Designing a minibinder against ribosomal protein L7ae

The target is the 50S ribosomal protein L7ae from Eubacteriales.

Target sequence: MNDEKRIYSFIGLAAKANKVISGGELCEKALRGTNVQLVIIAQDAAENTVNNFNDICHKKSVTPIRFGNKEELGNIIGKAGSRSVLCITCKSFASRLQEMIAVQ

Starting binder sequence: SNFTEDMIEFLLDELRGAIDRAEAAGDHDGMRDLFEMLRIMANVVRRYAEDPDEVRALRERLEKLMSQ

Predicted starting complex, target first:
């Protein structure tokens, strides 16, 4: 199983554990009040979405990372439709995901 | 379920590593989150929900660590 598929699998497990918030509106809300540990932005997210979340993450001192595509992110977390942005709310998941994505 | 047997095997390996790191750091909140993940993983492995040997061993290890 390749590294990309491994990362998707780990995101899927985090979603099953209720440690993933998805979607632009909900992720913005989470960043204002919830303890967000990692933000994942799909590599094919629209430019305005990328710019918006880079700005929010900078203001909140949360590191955003670019990974995957919005269709597959939606699929692996069990949502209908695509998801351009995910928030990981668990430190253990976030730390491991950052490590796995960084070595790509 | 979106998980294959290869994905389950990989995820169990990752969970074991995460337990090792949480133990070393004394991260009891992280251990609690990992316990929930193992519970979900066992449910995803339908044929062995109660008794996948590796899932049972990891669950027992977490239970011991959390009781200390």
């Amino acid at each position: 199983m390749n590294d990309e598929k491994r990362i998707y699998s780990f995101i899927g497990l985090a979603a099953k554990a209720n440690k993933v918030i998805s979607g632009g509106e909900l992720c913005e809300k989470a960043l204002r009040g919830t303890n967000v540990q990692l933000v994942i932005i799909a590599q094919d997210a629209a430019e305005n979405t990328v710019n918006n979340f880079n700005d929010i993450c900078h203001k909140k001192s949360v590191t955003p990372i670019r990974f995957g595509n919005k269709e597959e992110l939606g699929n692996i977390i069990g949502k209908a439709g695509s998801r351009s942005v995910l928030c990981i709310t668990c430190k253990s998941f976030a730390s491991r995901l950052q490590e796995m994505i960084a070595v790509q | 379920s979106n998980f294959t047997e290869d994905m389950i095997e990989f995820l169990l390996d990752e969970l074991r590593g995460a337990i090792d790191r949480a133990e070393a750091a004394g991260d009891h909140d992280g251990m609690r989150d990992l316990f929930e993940m193992l519970r979900i993983m066992a449910n995803v492995v339908r044929r062995y929900a109660e008794d996948p040997d590796e899932v049972r061993a990891l669950r027992e290890r977490l239970e011991k660590l959390m009781s200390q």

All structures and binding changes described here are computed predictions, not measurements.

1. With E14R and D33E in the binder, is binding tightened or loosened? Greatly loosened, the model predicts. Binder E14, on helix 1, starts out resting against target F10 and forming a salt bridge with target R96, while D33, on helix 2, pairs with target K19 and touches C90. The variant has no reliably placed complex. Arginine probably repels target R96, but the two swaps cannot be judged separately. The starting design remains the running best.

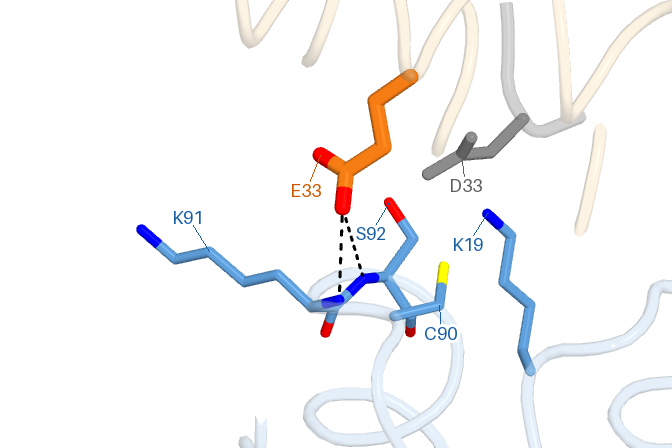
The D33E swap, with the old side chain gray, the new one orange, and target K19, C90, K91 and S92 blue. Here and below, any dashes link polar atoms that lie close in one sampled model; the description keeps to bonds found in a majority of the models.

2. Does M41L damage binding to the target? It doesn't; predicted binding is stable. On helix 2, binder M41 lies against target L13, which the shorter, branched leucine only grazes. Elsewhere, binder E36 gains a salt bridge with target K19. Close packing at position 41 seems dispensable, but the swap brings no advantage and is set aside.

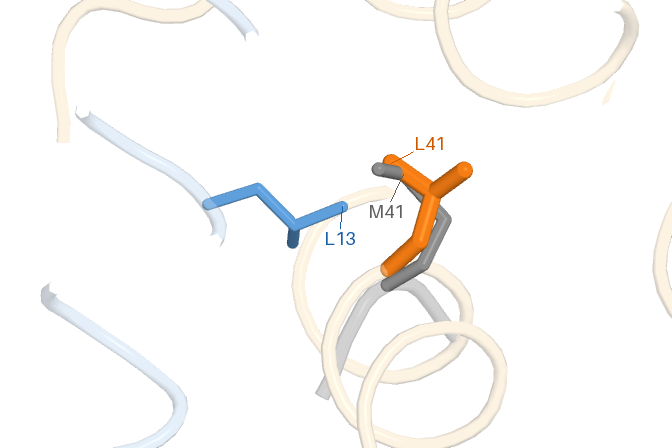
The M41L swap beside target L13.

3. Does the K64R variant lose or gain affinity relative to the running best? Neither, according to the prediction. Binder position 64 is on helix 3, where neither lysine nor arginine makes lasting contact with the target, and the positive charge is preserved. Binder F3 picks up target L13 and binder D33 loses its salt bridge with target K19, with no evident net effect. The starting design stays.

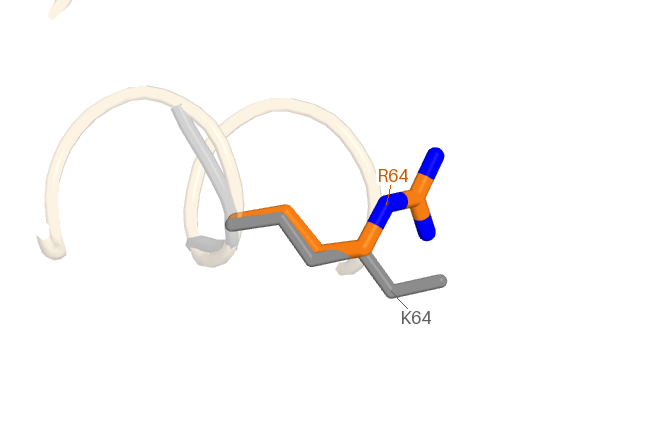
The K64R swap, with the old binder laid onto the new pose and no target residue near enough to draw.

4. Would the A18L variant be a stronger or a weaker candidate for binding the target? Much stronger, as modelled. Binder A18, on helix 1, has no steady contact, whereas leucine reaches target F10, F93 and R96. The larger nonpolar side chain plausibly fills space beside two aromatic rings and the hydrocarbon stem of the arginine. Binder F3 also gains target L13, and binder R21 and E36 form salt bridges with target E99 and K19, respectively. A18L is carried forward in the new running best.

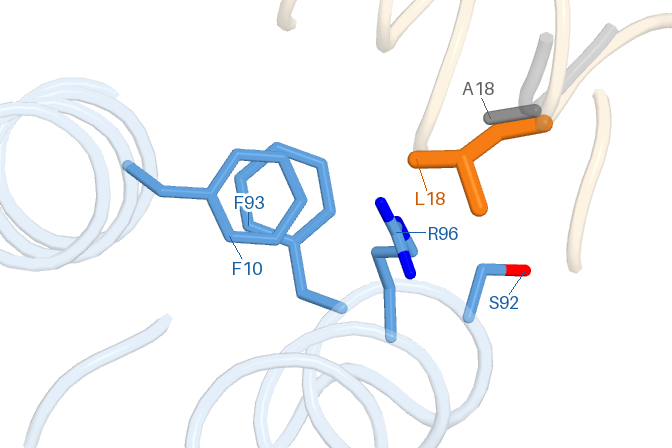
The A18L swap among target F10, S92, F93 and R96.

5. In terms of binding, is L11H an improvement or a regression over the running best? A large predicted regression. Binder L11, on helix 1, nestles against target S9, F10 and L13. Histidine keeps all three neighbours and adds a hydrogen bond to S9, but binder F3 loses target G12, L13 and K16. A polar ring probably suits this largely greasy patch poorly, and one hydrogen bond does not appear to compensate. Leucine stays.

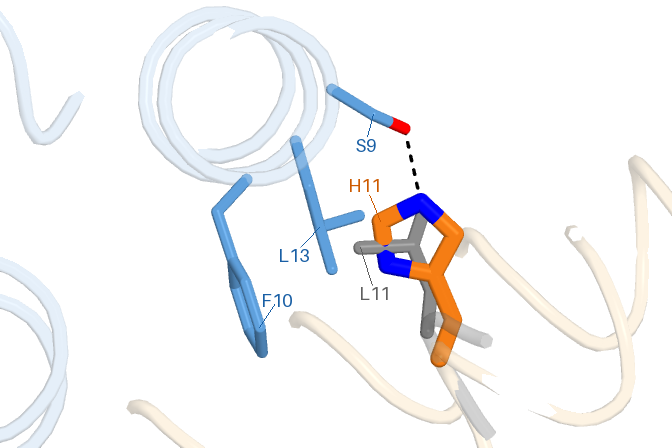
The L11H swap with target S9, F10 and L13.

6. With L15M, D27H and L34V, is binding tightened or loosened? Loosened a great deal, by the look of the prediction. On helix 1, binder L15 touches target F93, while methionine finds no steady partner. Binder loop position 27 makes no lasting contact in either form, and position 34, on helix 2, goes from brushing target F93 to brushing S92. The binder shifts, gaining contacts with target I76 and S9 but losing those from its L18, R21 and D33 to target R96, E99 and C90. No single swap can be blamed, and none is kept.

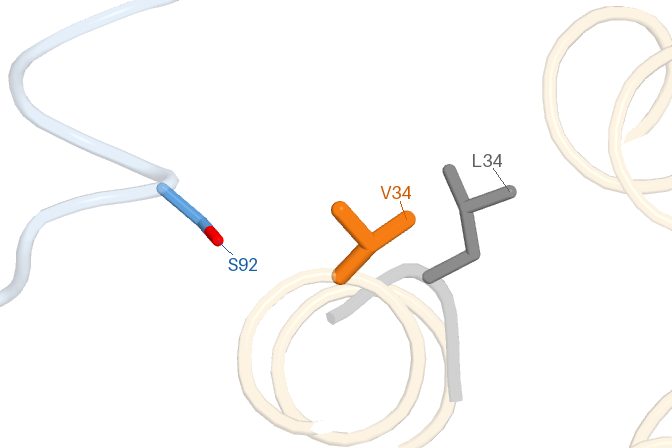
The L34V swap near target S92, with the old binder laid onto the new pose.

7. Do E14D and E36S together damage binding? They do; computed binding suffers badly. Aspartate at binder position 14 retains target F10 and the salt bridge with R96, and adds another with target R6. Serine at position 36, on helix 2, gives up the glutamate's bridge to target K19, and binder M37 loses target L13. Either the shortened acid or the missing charge could be responsible. Both swaps are dropped.

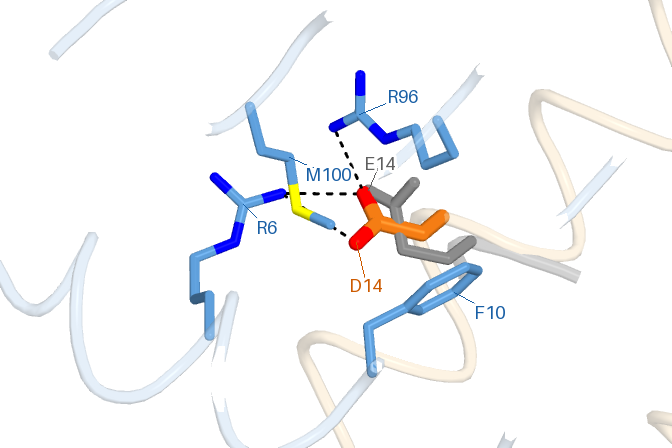
The E14D swap with target R6, F10, R96 and M100.

8. Does a variant with F10L, E14W and L18Y lose or gain affinity? It is predicted to lose a great deal. In the running best, binder F10 leans on target R6, binder E14 pairs with target R96, and binder L18 sits against target F10, F93 and R96. After the swaps, the binder cannot be placed with confidence. Removing the acid and adding two bulky rings may spoil the fit of helix 1, though there are no dependable new contacts to confirm it. The running best is unchanged.

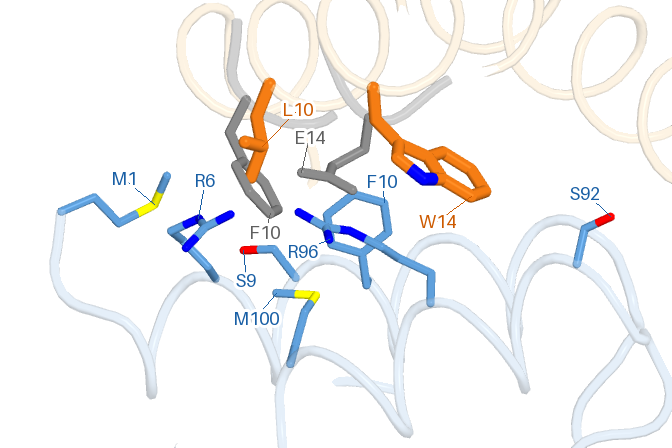
The E14W and F10L swaps, with target residues including R6, F10, R96 and M100.

9. Would E14D alone make a stronger or a weaker candidate? Far weaker, the model suggests. Like glutamate, aspartate touches target F10 and forms a salt bridge with target R96. Meanwhile, binder M37 loses target L13 and gains S92. These contacts do not readily explain so large a drop, although an acid one carbon shorter may hold the same partners with poorer geometry. The swap is rejected, and it could by itself account for the loss in variant 7.

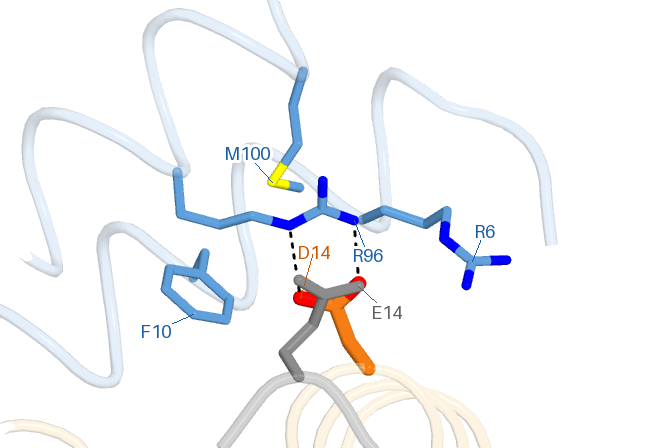
The E14D swap beside target R6, F10, R96 and M100.

10. For binding, is L34T an improvement or a regression? Neither; it is predicted to perform on par. Binder L34 only skims target F93, while threonine hydrogen-bonds to target S92, with a backbone bond as well. The pose moves: binder D6, M7 and F10 gain target K5, I76 and S9, while binder F3, L18 and R21 lose target L13, R96 and E99. The gains and losses may simply cancel, and the running best keeps leucine.

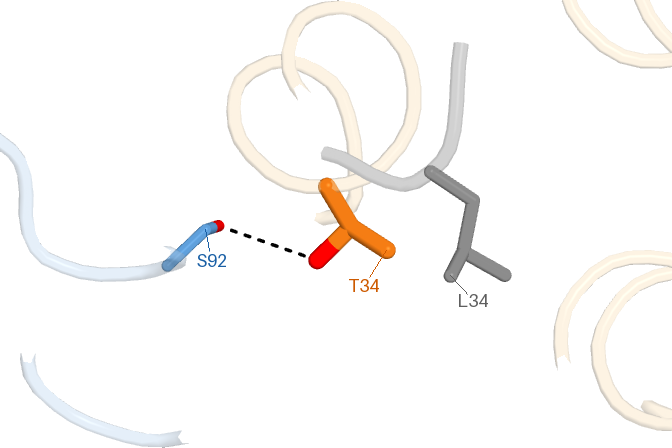
The L34T swap next to target S92, with the old binder laid onto the new pose.

11. With F10E and E36Q, is binding tightened or loosened? Sharply loosened, in the model. Binder F10 rests on target R6; glutamate keeps that contact, adds a salt bridge to it and touches target M1. Neutral glutamine at binder position 36 loses the bridge to target K19, and binder F3 and M37 part from target G12 and L13. The new charge pair apparently cannot make up for losing the ring, the K19 bridge or both. Neither swap is retained.

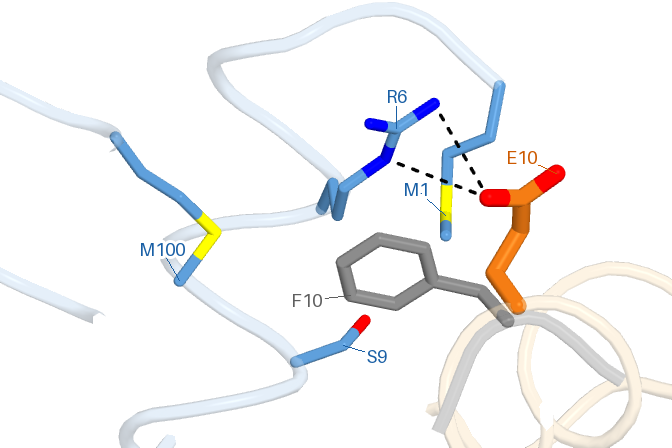
The F10E swap with target M1, R6, S9 and M100.

12. Does combining E14D, L18A and K64A damage binding? It does; predicted binding falls steeply. Binder D14 bridges to target R6 and R96 but lacks the glutamate's contact with target F10. Alanine at 18 surrenders all of the leucine's packing, and position 64 still has no steady partner. The binder shifts and loses its salt bridges to target E99 and K19. Variants 4 and 9 point to positions 18 and 14 as the likely causes, and the running best stands.

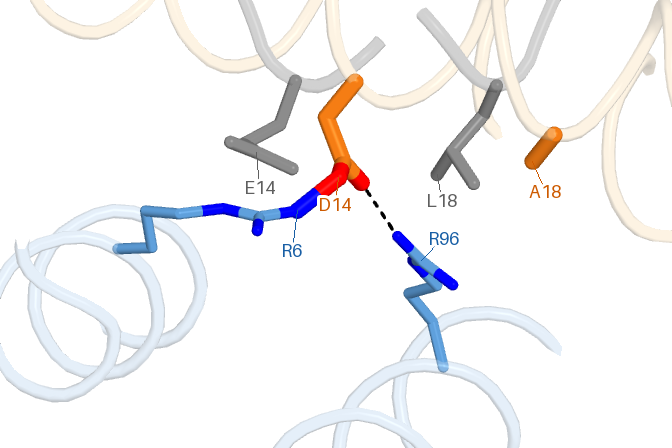
The E14D and L18A swaps with target R6 and R96, the old binder laid onto the new pose.

13. Does the variant with L11E and E14D lose or gain affinity? Its expected affinity is much lower. No trustworthy pose emerges to replace the one in which binder L11 meets target S9, F10 and L13 and binder E14 meets target F10 and R96. A charge in the leucine's nonpolar site is probably costly, but E14D is already harmful alone, so the share due to L11E is unknown. Both are discarded.

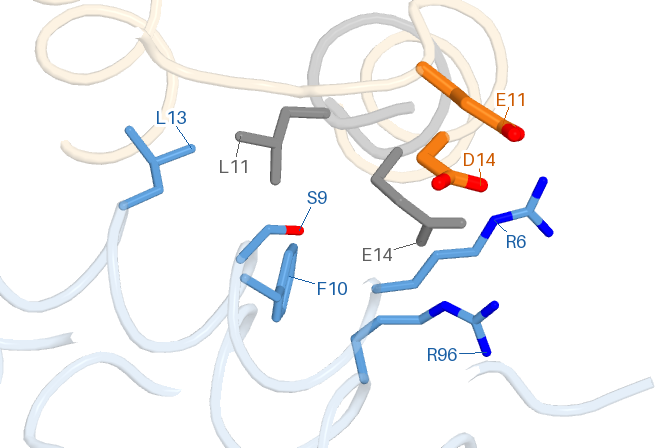
The E14D and L11E swaps with target R6, S9, F10, L13 and R96, the variant laid onto the earlier design's pose.

14. Would M7L with I40L make a stronger or a weaker candidate? A much weaker one, as computed. On helix 1, binder M7 contacts target K5 and S9, whereas leucine contacts R6 and S9. On helix 2, binder I40 spans target L13, K16 and A17, whereas leucine keeps only A17. Binder F3 also loses target G12 and L13. Both swaps preserve nonpolar character, which suggests that shape matters at one or both sites. Neither goes forward.

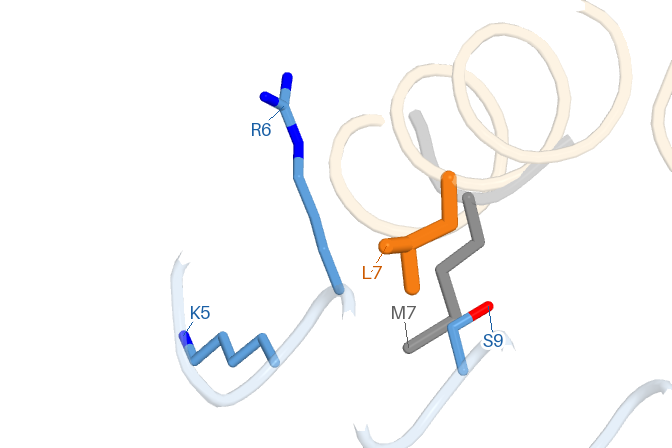
The M7L swap with target K5, R6 and S9.

15. In terms of binding, is the variant with N2Y, D6E and M7A an improvement or a regression? A predicted improvement. Binder N2, in the opening loop, and D6, on helix 1, have no steady partners. Tyrosine now lies against target Y8, N75 and I76 and hydrogen-bonds to E72, while the longer glutamate touches target M1 and hydrogen-bonds to its backbone. Alanine at 7 meets target M1 in place of K5 and S9. The broader interface plausibly explains the gain, though no swap is isolated. All three join A18L in the running best.

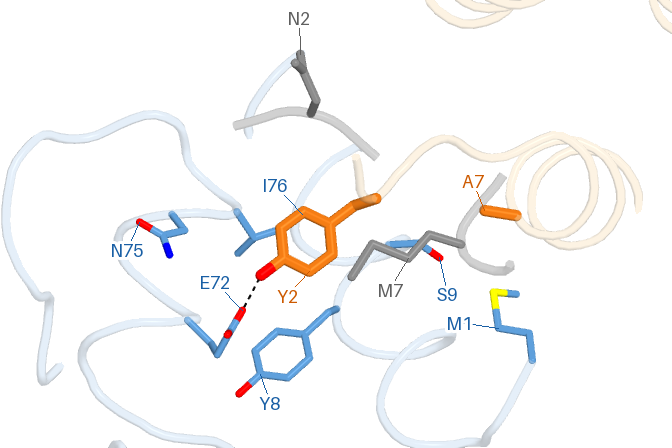
The N2Y and M7A swaps with target M1, Y8, S9, E72, N75 and I76, the old binder laid onto the new pose.

16. With M37A and M41L, is binding tightened or loosened? Tightened, by the look of the model. On helix 2, binder M37 touches target A17, C90 and F93, and alanine retains only F93. Leucine at 41 again reduces the contact with target L13 to a graze, and binder L15 and L18 both lose target F93. These losses do not explain the gain. Smaller side chains may let the helix settle more comfortably, but M37A is never tried alone, and M41L is neutral alone in an earlier background. Both swaps are kept.

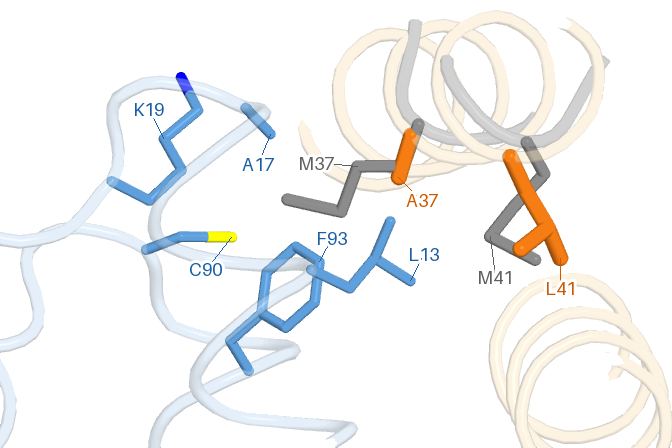
The M37A and M41L swaps with target L13, A17, K19, C90 and F93.

The overall best is variant 16, carrying N2Y, D6E, M7A, A18L, M37A and M41L. It is predicted to bind far better than the starting design, with a confidently modelled interface.

Final binder sequence: SYFTEEAIEFLLDELRGLIDRAEAAGDHDGMRDLFEALRILANVVRRYAEDPDEVRALRERLEKLMSQ

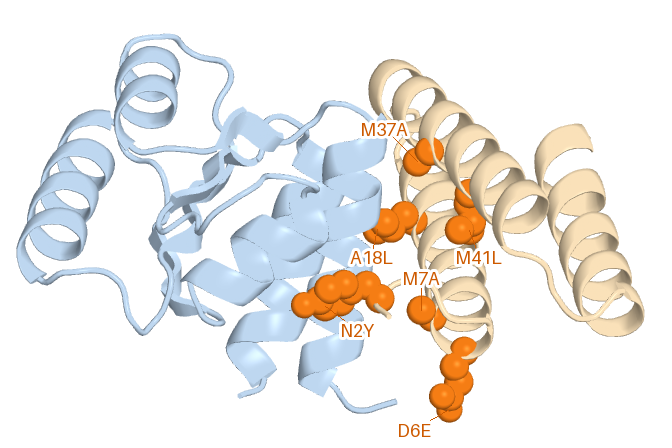
The whole final complex, with the target pale blue, the binder pale orange and the side chains that differ from the start as orange spheres.

For this target, the predictions favor leucines at binder positions 11, 15 and 18, covering the nonpolar patch around target F10 and L13, with L18 giving the clearest single gain. Beside them they favor glutamate at 14, paired with target R96. Binder R21 and D33 supply further salt bridges to target E99 and K19, while binder F3, F10 and I40 add nonpolar packing. As groups, they favor tyrosine, glutamate and alanine at binder positions 2, 6 and 7, and alanine at 37 with leucine at 41.

They disfavor a polar side chain at binder position 11, a return to alanine at 18, and even the modest change to aspartate at 14. Replacing binder F10, or putting leucine at both 7 and 40, also fares poorly, though that evidence comes only from combined swaps. An added hydrogen bond or salt bridge is no assurance of better predicted binding, so it is worth preserving side-chain shape and reach at these central positions.